The target is a cold-shock protein from Streptomyces.

Target sequence: MATGTVKWFDAEKGFGLISPDDGGPDVYAHRSAVNTGGLGVFGENVRVDYHLIVGVRGPTAANITVVV

Starting binder sequence: SELSKAQVEKIKRDMDRDMRETIRELEEKIAASGSGSGSGSPNPSKPPKNDAEMLRMQRLMYEQARDAYEEKIREMD

Predicted complex (target, then binder):
């Protein structure tokens, strides 16, 4: 479980980046990984909780939840 | 909440379908305009500004996400 802030999000194409609170590299976020209800407020400067998963090409986020 | 294998598989499946469709649509749009690819290297820390940059970024991020999800599922097997 990790926390961060949405750096940018393209709502039309459904993807963007999360800036991790711990200062790690930006984490890719896709709309399919955003939990129900979060997409309505998902965008720049929104705070989120997420599960970090890492592959050979870098990190991505799963199970993204907006924190209010 | 806890991350389950079924949840990871569902997210991967939905993401695969969505991103493949988006990439396909962008490829067709760019081919129709007569432009083959964008100039310069995309900067993933900024949002893409045109269709060619969008396509390059979508391909890179799709490959990154696919690898991450496949590895996670493999770990959970």
């Amino acid at each position: 479980m990790a926390t961060g802030t949405v750096k940018w999000f393209d709502a039309e194409k459904g993807f963007g980046l999360i800036s991790p609170d711990d200062g790690g590299p930006d984490v890719y976020a896709h709309r399919s990984a955003v939990n129900t209800g979060g997409l309505g407020v998902f965008g720049e400067n929104v705070r989120v909780d997420y599960h970090l998963i890492v592959g050979v090409r870098g990190p991505t986020a799963a199970n993204i939840t907006v924190v209010v | 909440s806890e991350l389950s294998k079924a949840q990871v598989e569902k997210i991967k499946r939905d993401m695969d379908r969505d991103m493949r469709e988006t990439i396909r649509e962008l490829e067709e749009k760019i081919a129709a305009s007569g432009s083959g690819s964008g100039s310069g290297s995309p900067n993933p820390s900024k949002p893409p500004k045109n269709d060619a940059e969008m396509l390059r970024m979508q391909r890179l991020m799709y490959e990154q996400a696919r690898d991450a999800y496949e590895e996670k599922i493999r770990e959970m097997d």

Every structure and outcome here is a computed prediction, with no laboratory assay behind it.

Trial 1 makes E71Q+K72Q in the binder's second helix, where Glu71 grazes target Val54 and Lys72 rests against target Ile53. The pair is predicted to leave binding about as it is, so the starting design remains the incumbent. Gln71 brushes target Val54, Gly55 and Val56, while Gln72 still meets Ile53. Neither original charge seems essential.

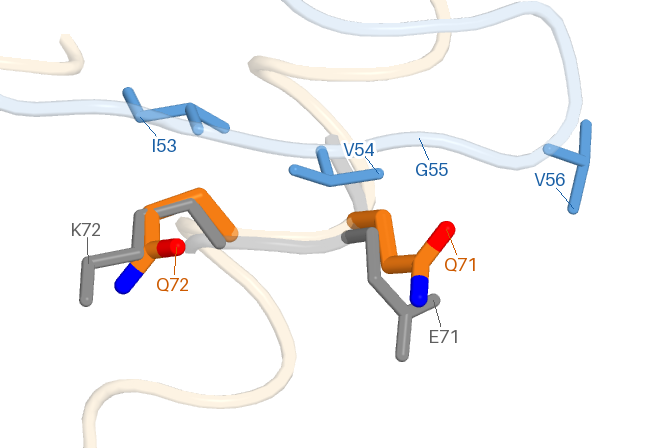
E71Q+K72Q beside target Ile53, Val54, Gly55 and Val56, with old side chains gray, new ones orange and target residues blue. Only one of the repeated predictions is pictured each time, with dashes for its possible hydrogen bonds; a bond that most other predictions lack is treated as absent in the text.

Trial 2 makes Q64D in the same helix. Gln64 lies against target Arg57 and Gly58 and hydrogen-bonds to the backbone of target Pro59. With Q64D, predicted binding weakens. Asp64 forms a salt bridge with Arg57 but loses Gly58 and Pro59, and binder Asp67 and Ala68 also shed contacts. Glutamine's reach and hydrogen-bond donor are probably worth more than the added charge.

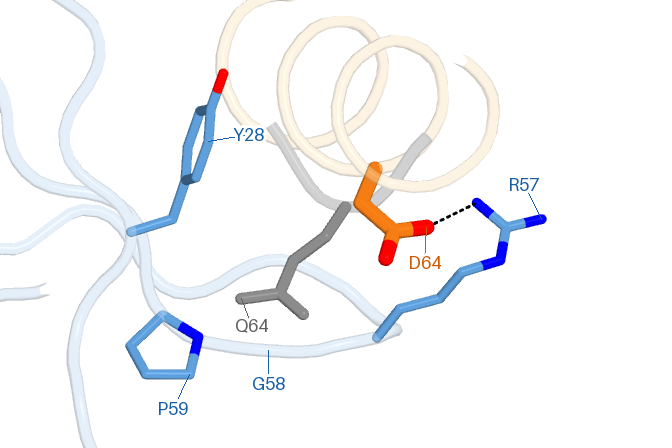
Q64D with target Tyr28, Arg57, Gly58 and Pro59.

Trial 3 combines two loop replacements, L3Q+K46R. Leu3 sits against target His51 and Ala62, and Lys46 skims target Trp8. The predicted effect on binding is detrimental. Arg46 remains peripheral, Gln3 finds no lasting partner, and binder Ser1 loses its hydrogen bond to His51. Giving up a hydrophobic anchor is a plausible cause, although neither replacement is tested alone.

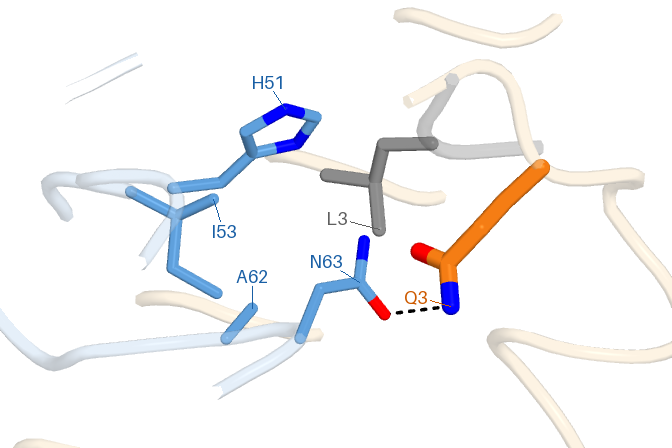
L3Q with target His51, Ile53, Ala62 and Asn63.

Trial 4 tries L3I+S45K, changing that same leucine along with loop residue Ser45, which makes a backbone hydrogen bond with target Trp8. The model says the pair weakens the interface. Ile3 keeps leucine's partners, but Lys45 only grazes target Lys7 and Trp8. The hydrogen bonds from binder Ser1 and Gln7 also disappear, so either end of the interface could be responsible.

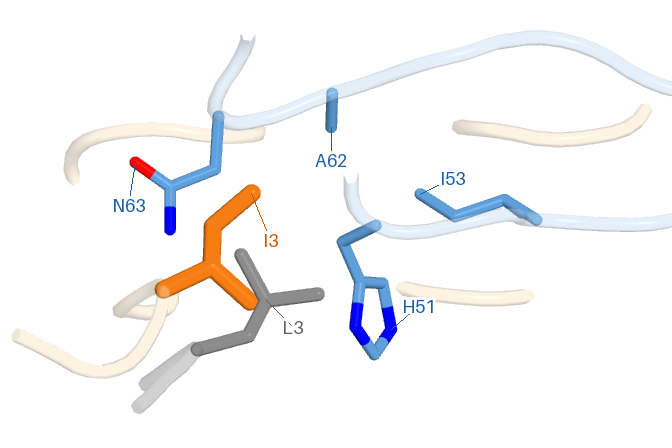
L3I with target His51, Ile53, Ala62 and Asn63.

Trial 5 makes E71P, at the helical position that grazes target Val54. Here the takeaway is that predicted binding deteriorates sharply. The variant cannot be placed reliably on the target. Since glutamine is tolerated here, the likely trouble is proline itself, which lacks the backbone NH a helix needs.

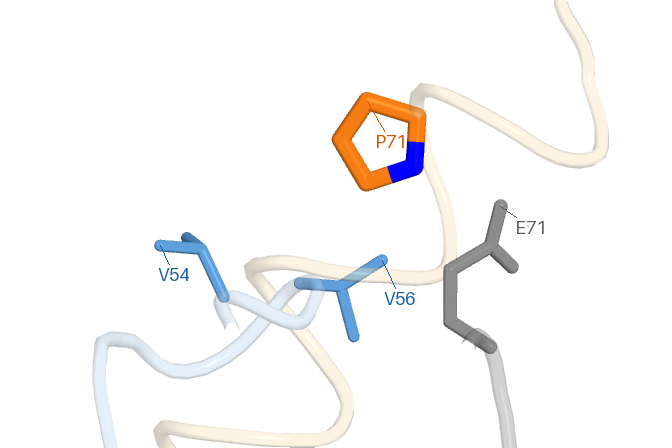
E71P laid onto the incumbent's pose, with target Val54 and Val56.

Trial 6 makes Y69F in the second helix. Tyr69 nestles against target Ile53, Thr60 and Ala62 and hydrogen-bonds to the backbone of target Ala61. Removing its hydroxyl is predicted to leave binding much as it is, and the incumbent stays. Phe69 keeps Ile53 and Ala62 while losing Thr60 and the hydrogen bond, suggesting that the ring matters more than the hydroxyl.

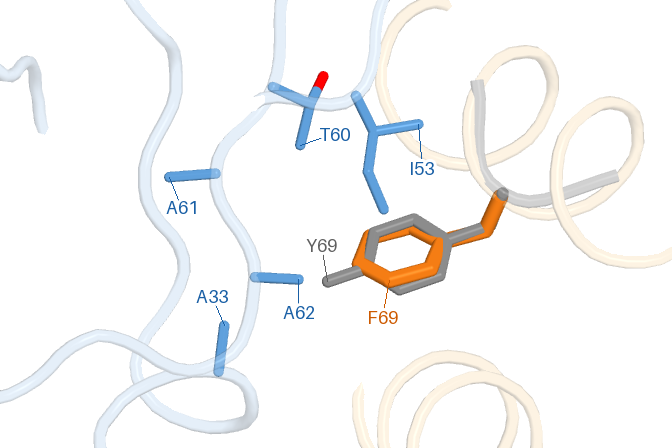
Y69F with target Ala33, Ile53, Thr60, Ala61 and Ala62.

Trial 7 makes L26I+S45R. Leu26, in the first helix, leans on target Lys13, and Ser45 has its backbone bond to target Trp8. With this pair, predicted binding weakens greatly. No trustworthy complex emerges, so contacts cannot explain the loss. Both variants with a positive residue at 45 fare worse, perhaps because target Lys7 is nearby, but each carries another replacement.

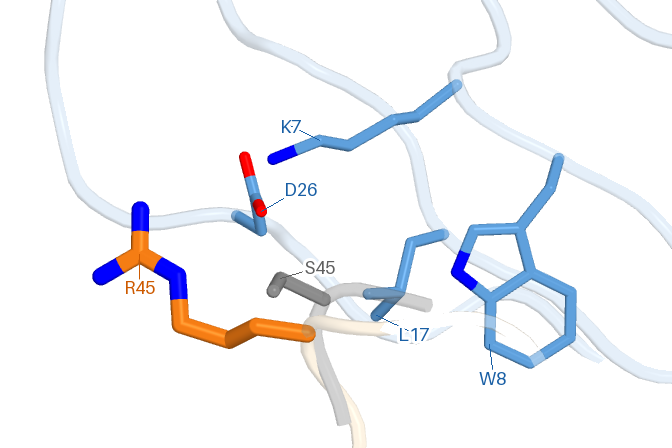
S45R laid onto the incumbent's pose, with target Lys7, Trp8, Leu17 and Asp26.

Trial 8 makes Q7Y+A68K. Gln7, in the first helix, hydrogen-bonds to target Asn63, while Ala68, in the second, tucks against target Ile53, Val54 and Thr60. The predicted effect on binding is severely detrimental. Again the placement is too uncertain to read. A long, charged lysine may not fit alanine's snug, largely nonpolar site, though Tyr7 could contribute.

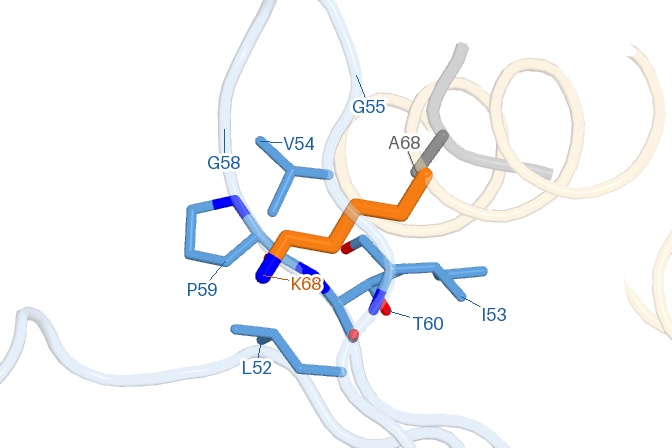
A68K laid onto the incumbent's pose, with target Leu52 through Gly55 and Gly58 through Thr60.

Trial 9 makes E2M+M61I. Loop residue Glu2 brushes target His51 and Asn63, and Met61, in the second helix, lies on target Phe15 and Tyr28. The model says these replacements weaken the interface. Met2 remains marginal and Ile61 keeps both aromatic partners, so the contacts offer little explanation. Branched isoleucine may fit the rings less well than flexible methionine.

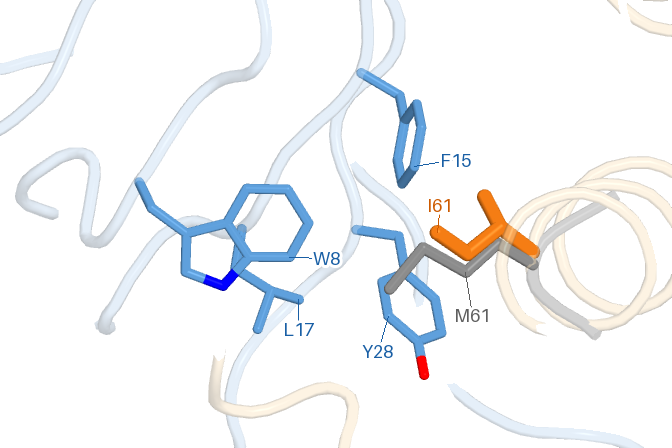
M61I with target Trp8, Phe15, Leu17 and Tyr28.

Trial 10 makes E2V alone, at the glutamate that brushes target His51 and Asn63. The takeaway is that predicted binding holds steady, and the incumbent is kept. Val2 has no persistent target contact. Position 2 appears to matter little, which points toward M61I in the previous trial without proving it responsible.

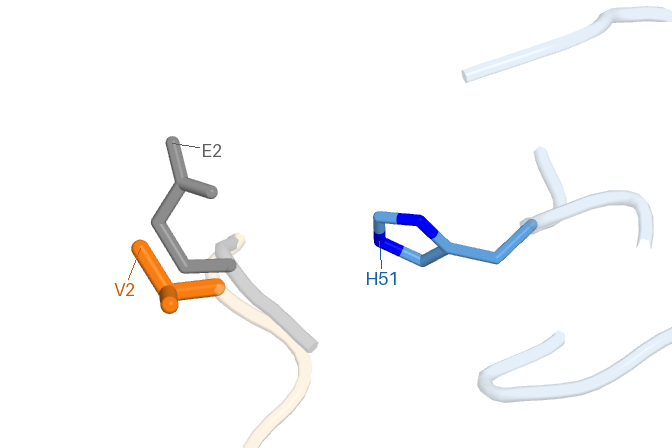
E2V with target His51.

Trial 11 makes I11F+D14Y in the first helix. Ile11 rests on target Ser32 and Ala33, and Asp14 just reaches Ser32. The pair is predicted to weaken binding. Phe11 trades Ser32 for target Asn63, while Tyr14 gains nothing. Binder Gln7 loses its bond to Asn63 and binder Met15 leaves target His30, so the added bulk may unsettle this helix.

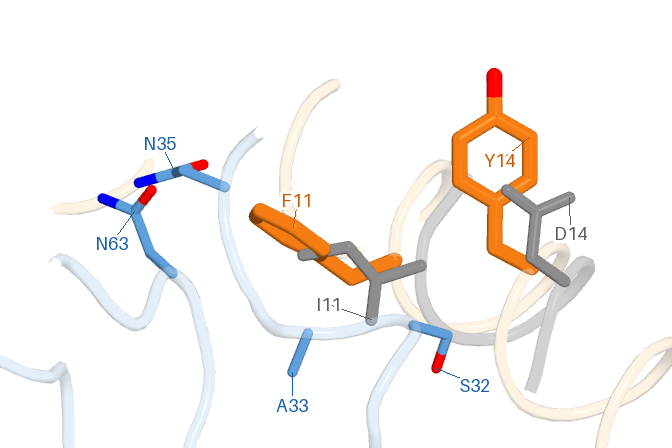
I11F+D14Y with target Ser32, Ala33, Asn35 and Asn63.

Trial 12 makes P44V+Q58A. Loop residue Pro44 has a backbone hydrogen bond with target Trp8, and Gln58, in the second helix, touches target Phe15. With these replacements, predicted binding improves, and the variant becomes the incumbent. Val44 keeps the bond and adds packing against target Leu17, while Ala58 still touches Phe15. Binder Met19 also shifts from target Tyr28 to Phe15. Better nonpolar coverage of this face may explain the gain, which cannot be assigned to either replacement alone.

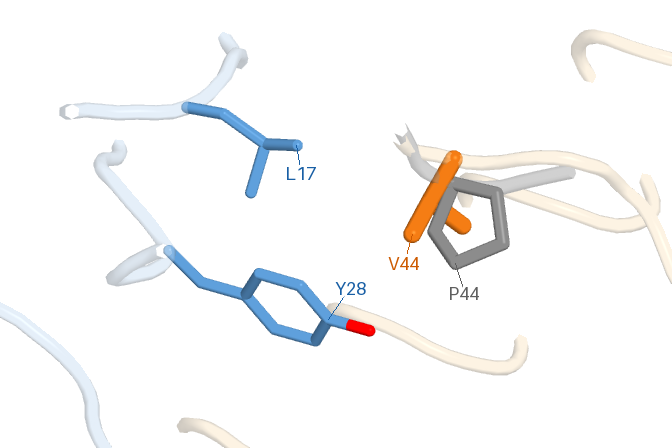
P44V with target Leu17 and Tyr28.

Trial 13 makes A65M in the second helix, where the incumbent's Ala65 only grazes target Thr60. The predicted effect on binding is favorable, and this variant takes over as the incumbent. Met65 reaches target Tyr28, Ala29, His30 and Thr60, while binder Val44 moves from target Leu17 to Tyr28. The long, flexible side chain probably fills space that alanine leaves empty.

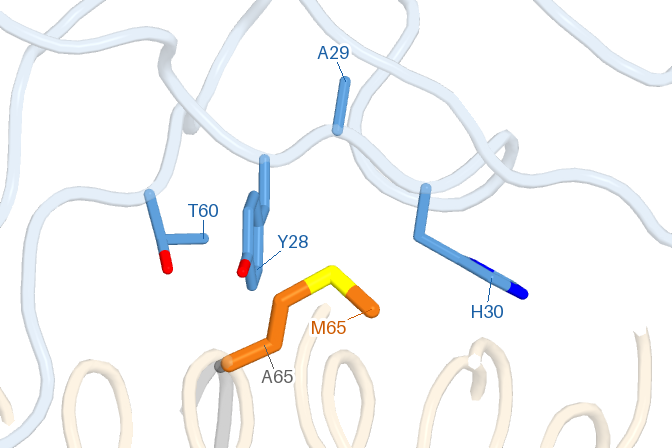
A65M with target Tyr28, Ala29, His30 and Thr60.

Trial 14 makes I11R+Q64N. Ile11 now has a backbone hydrogen bond with target Ser32 besides packing against Ser32 and Ala33. Gln64 meets target Tyr28, Arg57 and Gly58 and bonds to the Pro59 backbone. The model says the pair weakens the interface. Arg11 swaps its packing for hydrogen bonds to target Asn35 and the Ala33 backbone. Asn64, like aspartate earlier, loses Gly58 and Pro59. This supports a need for glutamine's length, though Arg11 may share the cost.

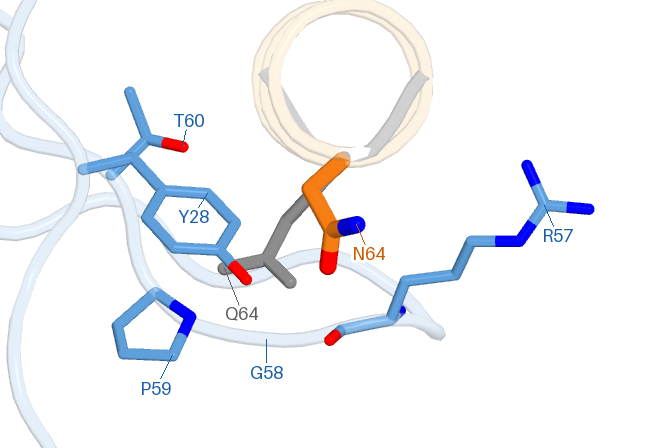
Q64N with target Tyr28, Arg57, Gly58, Pro59 and Thr60.

Trial 15 makes E71Q alone. In this incumbent, Glu71 hydrogen-bonds to the backbone of target Val56. The takeaway is that predicted binding holds steady, so the replacement is not carried forward. Gln71 merely skims target Val54 and Gly55, suggesting that the lost bond contributes little.

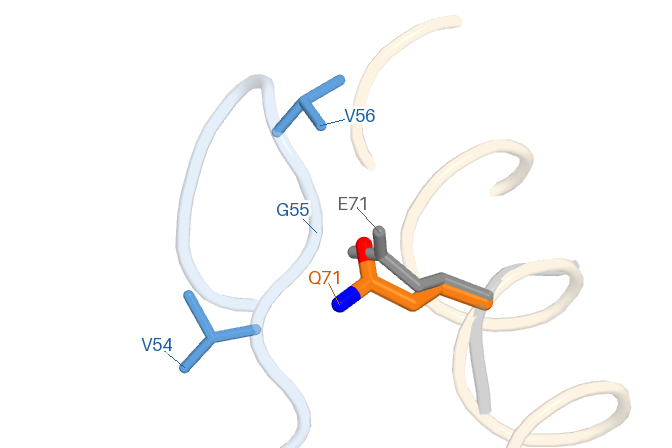
E71Q with target Val54, Gly55 and Val56.

Trial 16 makes V44W. Val44 packs against target Tyr28 and keeps its backbone bond with target Trp8. The replacement is predicted to weaken binding. Trp44 retains both and adds target Leu17, but binder Leu3, Ile11 and Met65 each lose some contact. The large ring may nudge the binder out of its best fit.

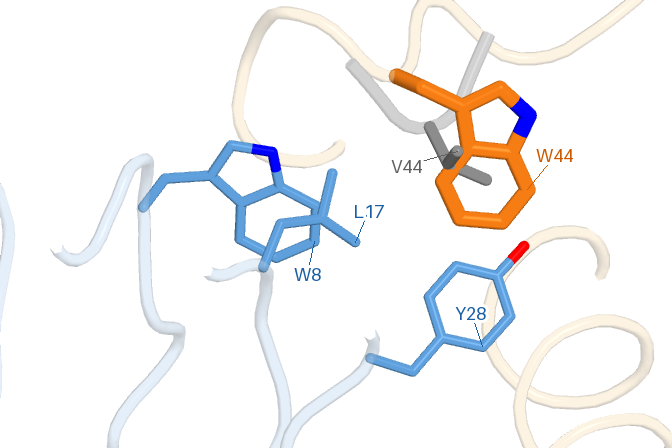
V44W with target Trp8, Leu17 and Tyr28.

Trial 17 makes E63S in the second helix, where Glu63 only brushes target Arg57. With E63S, predicted binding holds steady, and the incumbent stays. Ser63 hydrogen-bonds to Arg57, but a polar contact at this edge apparently adds little.

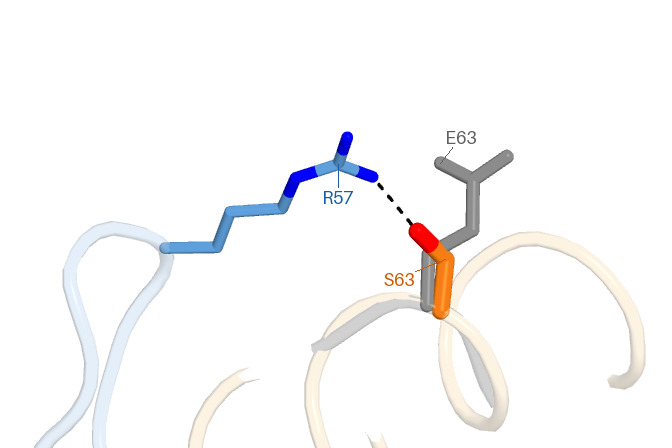
E63S with target Arg57.

The best design is the incumbent from trial 13, carrying P44V+Q58A+A65M. It is predicted to bind far better than the starting design, with a confidently modelled interface.

Final binder sequence: SELSKAQVEKIKRDMDRDMRETIRELEEKIAASGSGSGSGSPNVSKPPKNDAEMLRMARLMYEQMRDAYEEKIREMD

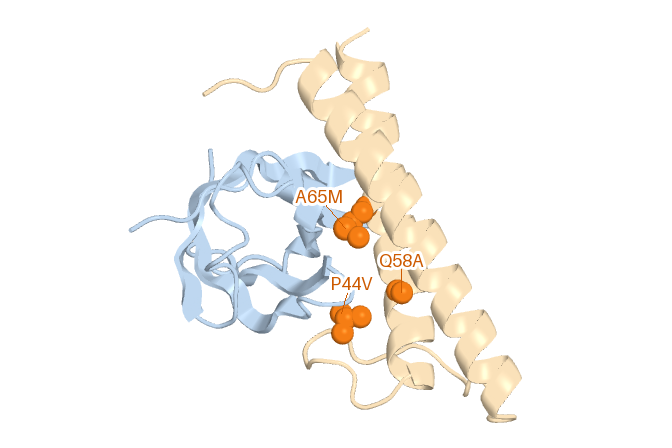
The final complex, with the target pale blue, the binder pale orange and side chains that differ from the start as orange spheres.

The predictions favor close nonpolar packing across the target's Trp8, Phe15, Tyr28 and His30. Binder methionines 15, 19, 54, 57 and 61 and prolines 47 and 48 cover this face, although most are never varied. The clearest single gain comes from a long, flexible side chain at binder position 65. Valine at 44 and alanine at 58 are favored together.

Around that face, the predictions favor a binder with glutamine at 64 to reach the target's Pro59 backbone and an aromatic ring at 69 against target Ile53 and Ala62. Paired replacements suggest, less firmly, keeping binder Leu3, Ile11, Ser45, Met61 and Ala68. Binder Asp18 and Asp67 form salt bridges with target Arg31 and Arg57, but their value is untested. Binder positions 2, 63, 71 and 72 tolerate some change.

In the binder, the predictions argue against proline at helical position 71, a shortened side chain at 64 and tryptophan at 44, and more tentatively against positive charge at 45 or 68. A new salt bridge or hydrogen bond does not appear to repay the loss of a close fit.